The target is 3-isopropylmalate dehydratase, an enzyme of leucine biosynthesis, and the chain used here may be only one domain of it. The site is a stretch of helices and loops that combines hydrophobic side chains with charged ones, most of them acidic.

Target sequence: MSSDGDGEGAAPSVESVTGTGIPVRGNDIDTDQIIPARFMKVVTFEGLGEFAFFDQRYDEDDEPKDHSFNDERFHGANVLIVNANFGCGSSREHAPQALKRWGIDAVVGESFAEIFAGNCLALGIPTVTASPEAIGALQAHVEENPATRIEVDVERETVRYGDTAVDTRVDTAQREALVEGNWDTTTLLGANPDEVKETAASLPYVDG

Starting design, a 66-residue minibinder: QDILINPKELNKREMKDLRFYWIMLGALEKKPANEMSERKFRKYKKAEALYEALKERVMARREAAQ

The site runs from target R38 to D62. The binder meets it with an N-terminal loop, which lies along target K41 to G47, and with two helices. Every structure and outcome here is computed by a model that predicts and rates the interface, and none has been confirmed by experiment. Each variant makes one swap in the binder and is compared with the best design so far.

The first variant, A33K, replaces an alanine in the loop after helix 1 that has no stable contact with the target. It ranks better and is carried forward. The lysine has no stable contact either, so the contacts do not explain the gain. Added positive charge may suit an acidic site from a distance, but that is conjecture.

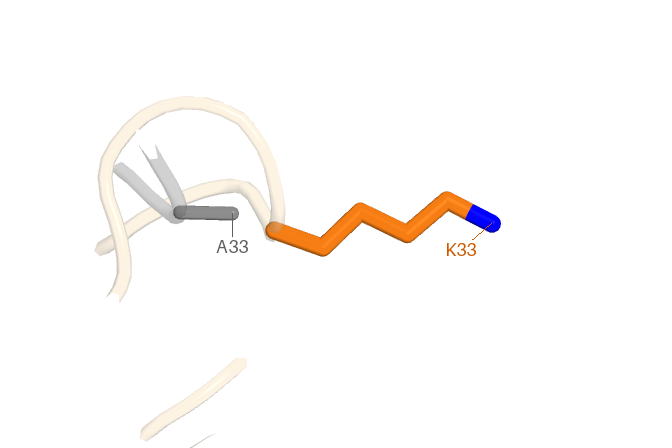
A33K, with no target residue near enough to draw; in the close-ups the old side chain is gray, the new one orange and target residues blue. Dashes in these pictures mark polar contacts in a single prediction; only those that persist from model to model count as bonds in the text.

M36I alters the same loop, at a methionine that also lies clear of the target. Predicted binding is essentially unchanged, and M36 stays. Isoleucine likewise makes no lasting contact, so exchanging these hydrophobic side chains appears to matter little to the interface.

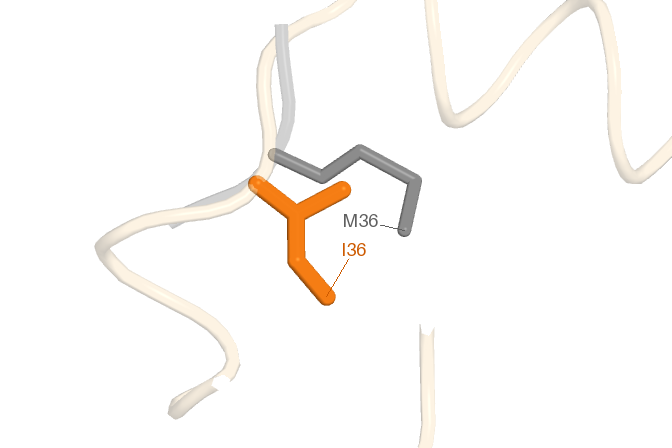
M36I, with no target residue within drawing range.

I5E puts an acid in the N-terminal loop, where the backbone of I5 forms hydrogen bonds with the backbone of target V42 and T44. The swap is predicted to weaken binding and is dropped. The pose shifts, and E5 only grazes target T44, E46 and G47. Binder L4 moves from target K41 to F51, and binder N6 loses its hydrogen bond to target E46. Glutamate has the same backbone groups as isoleucine, so the effect is probably indirect: a branched hydrophobic residue may hold the loop in the extended shape needed for pairing, while a negative charge may be unwelcome near E46.

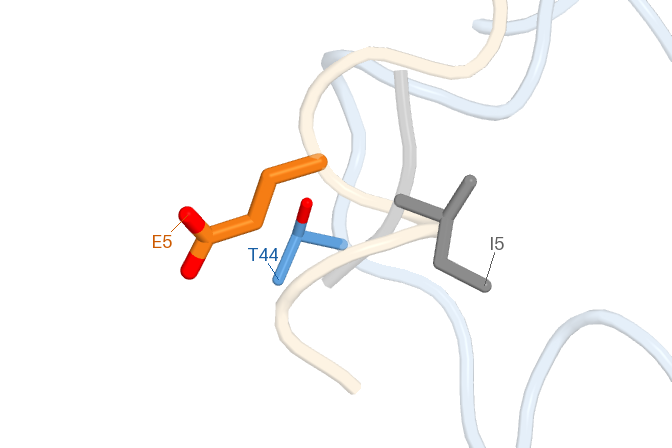
I5E beside target T44, with the old binder superimposed on the new pose.

In L4N, a small polar amide replaces the loop leucine that rests against target K41 and V42. This variant ranks worse, so the leucine is kept. N4 touches target T44 instead, and binder Y51 loses contact with target V42, although new contacts appear at target R38, E50 and D62. Asparagine probably cannot supply the nonpolar cover that leucine gives to the valine and the lysine's hydrocarbon stem.

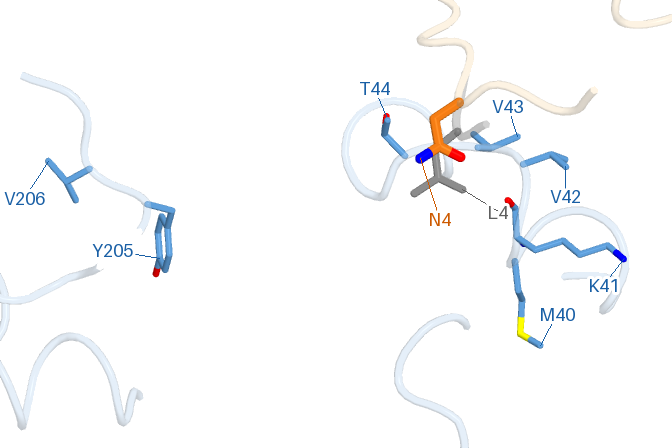
L4N with target M40, K41, V42, V43, T44, Y205 and V206.

L18T changes a leucine in helix 1 that has no consistent contact with the target. The model predicts weaker binding, and the swap is discarded. Threonine makes no consistent contact either, but binder Y51 again loses target V42. L18 may support the binder residues around that valine, a role for which the smaller, less helix-friendly threonine would be less suited.

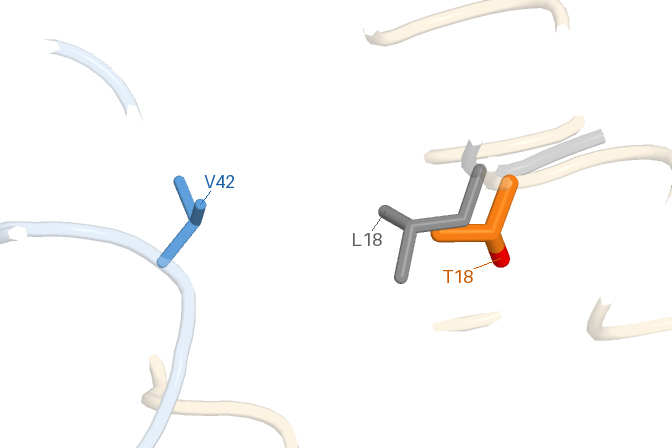
L18T and target V42.

Farther along helix 1, L25N replaces a leucine that lies against target R38. The variant ranks far worse and is not kept. The model cannot place this binder on the target with confidence, so there are no new contacts to interpret. Plausibly, R38 needs a nonpolar surface alongside it, and asparagine's low helix propensity may add to the cost.

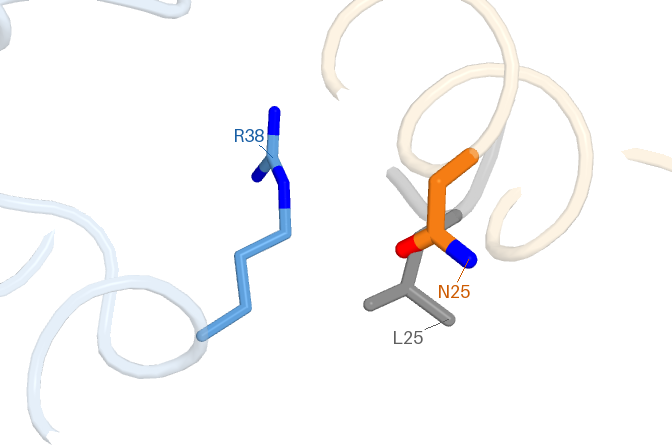
L25N and target R38.

I3V shortens a residue near the N-terminus that only brushes target K41 and V42. The ranking is about level, and I3 remains. Valine makes the same marginal contact, which suggests that the removed methyl group contributes little.

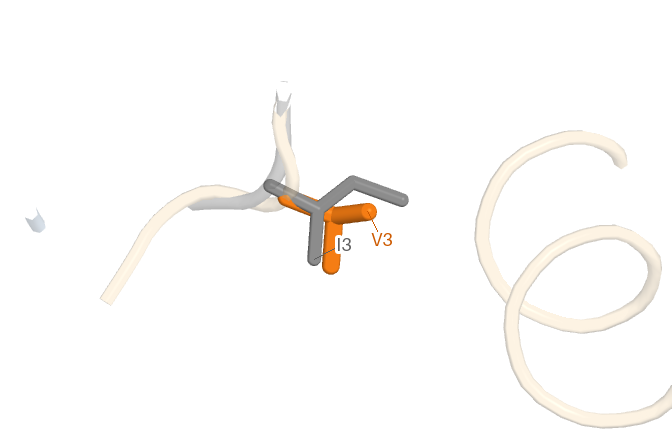
I3V, with no target residue close enough to be shown.

L25F returns to the leucine beside target R38, this time with an aromatic ring. It leaves predicted binding about where it was, so leucine is retained. F25 keeps the contact with R38. Elsewhere, binder K30 and K43 gain salt bridges to target D55 and D61, and binder P7 reaches target E50, while binder W22 loses target F51 and binder Y51 loses target V42. Taken with L25N, this suggests that position 25 needs a sizeable hydrophobic side chain but allows some freedom in shape.

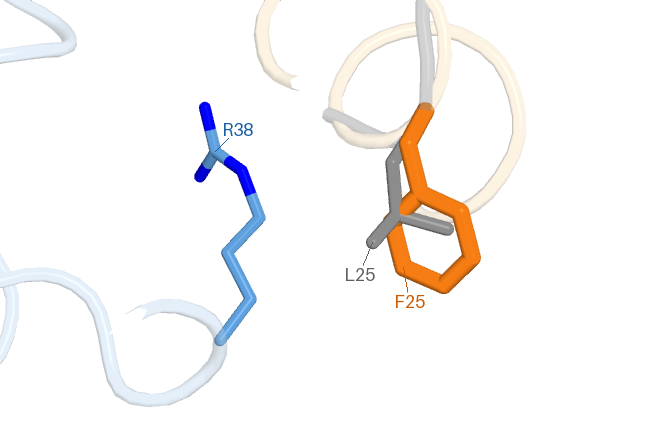
L25F next to target R38.

P7V replaces the N-terminal loop's proline, which sits against target V43, G47 and F51. The swap is predicted to strengthen binding and joins A33K in the best design so far. Valine touches the same residues, so the gain does not come from a new partner. It may fit this nonpolar patch more closely, or removing the proline ring may let the backbone settle more comfortably.

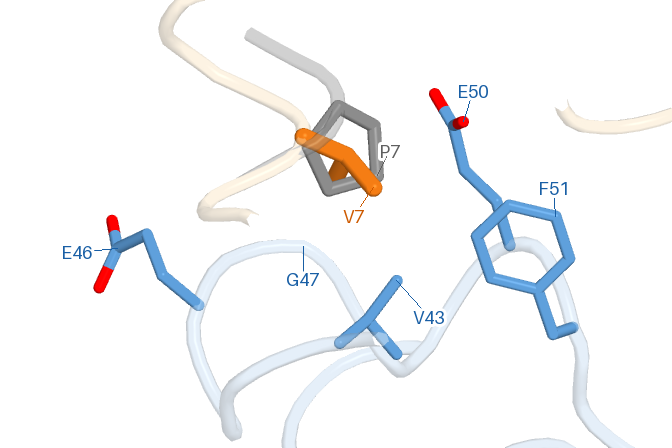
P7V with target V43, E46, G47, E50 and F51.

L4W introduces a large aromatic side chain at the leucine that now contacts target K41, V42 and V43. It ranks worse, and L4 stays. Tryptophan keeps those partners and also reaches target M40, T44 and K197, so broader contact does not ensure a better rank. The contacts give no clear cause, though the rigid ring may be awkward to fit beside the paired backbones. Together with L4N, this points to a need for both nonpolar character and moderate size.

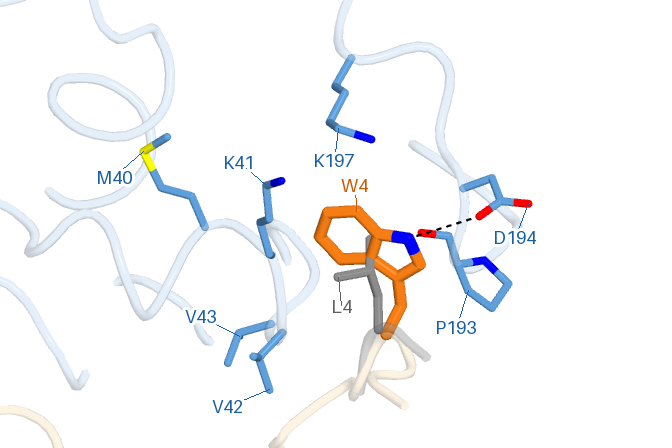
L4W with target M40, K41, V42, V43, P193, D194 and K197.

L25N is tried again, now in the design carrying A33K and P7V, where the leucine still lies against target R38. Predicted binding is much weaker, and the swap is rejected. As before, no reliable binding arrangement emerges. The repeat supports the inference that the nonpolar side chain matters here, with or without valine at position 7.

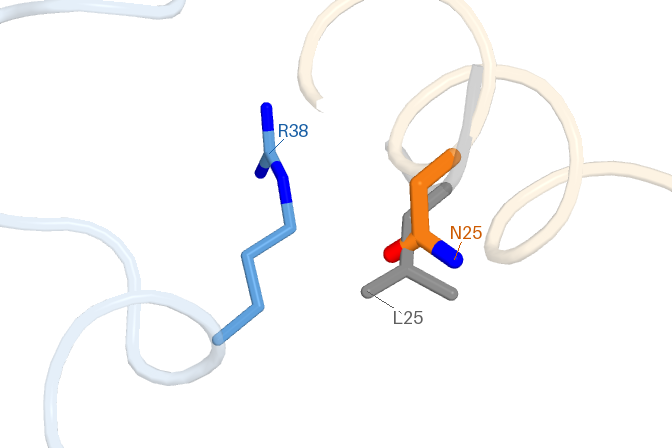
L25N in the design carrying P7V, shown with target R38.

N6F places an aromatic ring at the loop asparagine that touches target E46. The result ranks worse and is set aside. F6 finds no stable partner, and the pose shifts: binder I5 loses its backbone hydrogen bonds to target V42 and T44, and binder L4 moves from target K41 to F51. A bulky hydrophobic group probably fits poorly beside the glutamate and dislodges the loop. As with I5E, loss of the backbone pairing accompanies a poorer rank.

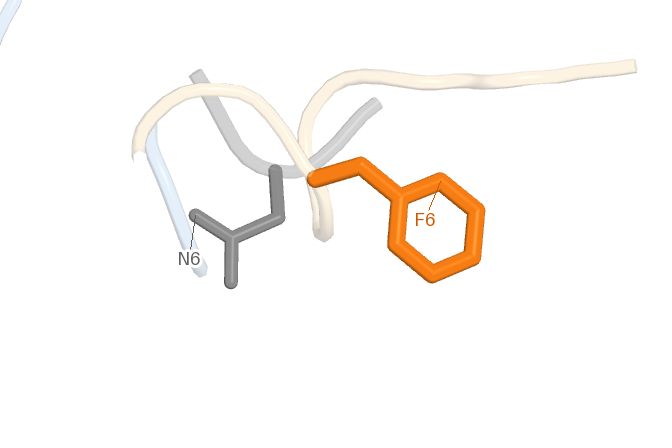
N6F, with the old binder overlaid on the new pose and no target residue near enough to draw.

W22L reduces the size of a helix 1 residue that contacts target F39 and makes a backbone hydrogen bond to target R38. This variant ranks far better and becomes the best design so far. Leucine preserves both interactions and also contacts target V42, while binder E29 loses its salt bridge with R38. The smaller, more flexible side chain probably seats more snugly between F39 and V42 than the broad indole ring does. The salt bridge appears dispensable in this setting.

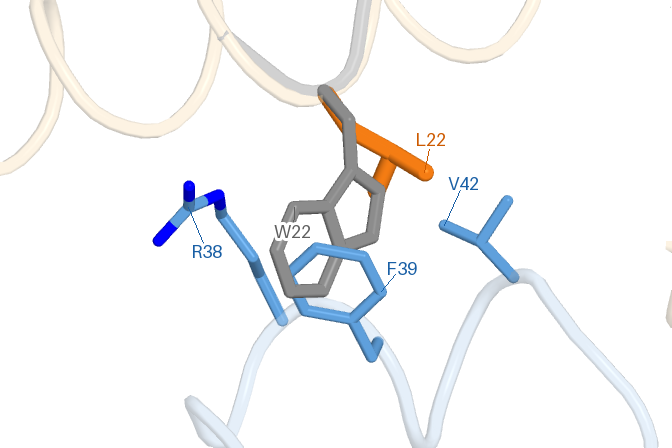
W22L with target R38, F39 and V42, the old binder superimposed on the new pose.

N6T substitutes threonine for the asparagine that now both touches target E46 and forms a hydrogen bond with it. There is no clear change in predicted binding, and N6 is kept. Threonine stays in contact with E46 without the hydrogen bond. Considered alongside N6F, this suggests that a small polar side chain matters more than that particular bond.

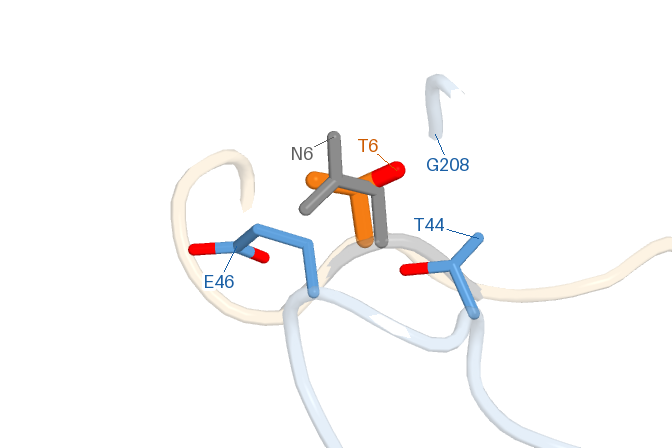
N6T with target T44, E46 and G208.

L4M exchanges the leucine, here against target K41, V42 and T44, for an unbranched hydrophobic residue. The two designs rank about the same, and leucine remains. Methionine keeps those contacts and adds target V43. Its tolerance, unlike that of asparagine or tryptophan, fits a preference for a medium-sized nonpolar side chain.

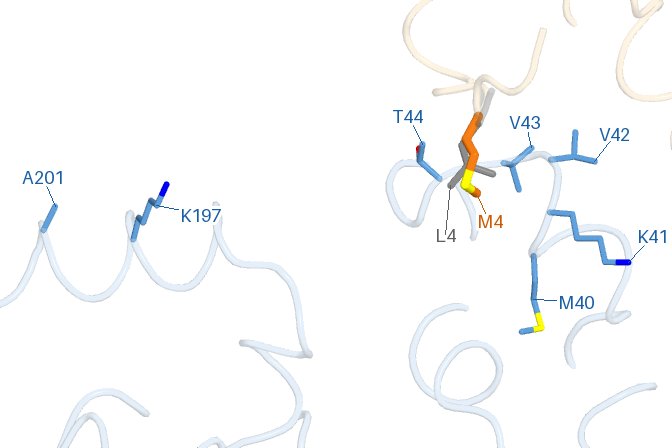
L4M with target M40, K41, V42, V43, T44, K197 and A201.

The best design overall carries A33K, P7V and W22L. It ranks far better than the starting design, and its interface is predicted with confidence.

Final sequence: QDILINVKELNKREMKDLRFYLIMLGALEKKPKNEMSERKFRKYKKAEALYEALKERVMARREAAQ

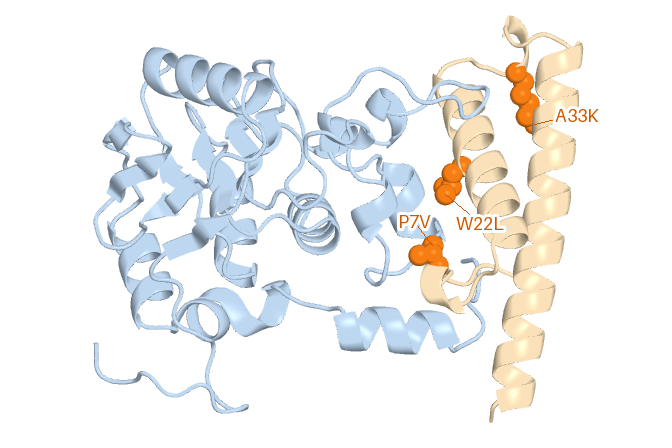
The whole final complex, with the target in pale blue, the binder in pale orange and the side chains that differ from the start as orange spheres.

Against this target, the predictions favor an N-terminal loop that pairs its backbone with target V42 and T44 through binder position 5, where isoleucine is preferred to glutamate. Around that pairing they favor leucine or methionine at position 4, a small polar residue at position 6 beside target E46, and valine over proline at position 7 against target G47 and F51. In helix 1 they favor leucine over tryptophan at position 22, facing target F39 and V42, and leucine or phenylalanine at position 25, beside target R38. Leucine at position 18 and lysine at position 33 are also preferred, though neither has a stable target contact.

The rest of the modelled interface is not tested by any swap. Binder M15, I23 and Y51 cover target F51, F54 and V42, respectively. Basic residues meet the target's acids, with binder R19 bridging to E50 and D62, binder K30 to D55, binder K40 to E60 and binder K43 to D61. The predictions argue against asparagine at position 25 above all, and also against asparagine at position 4, glutamate at 5, threonine at 18 and the bulky rings tried at 4, 6 and 22.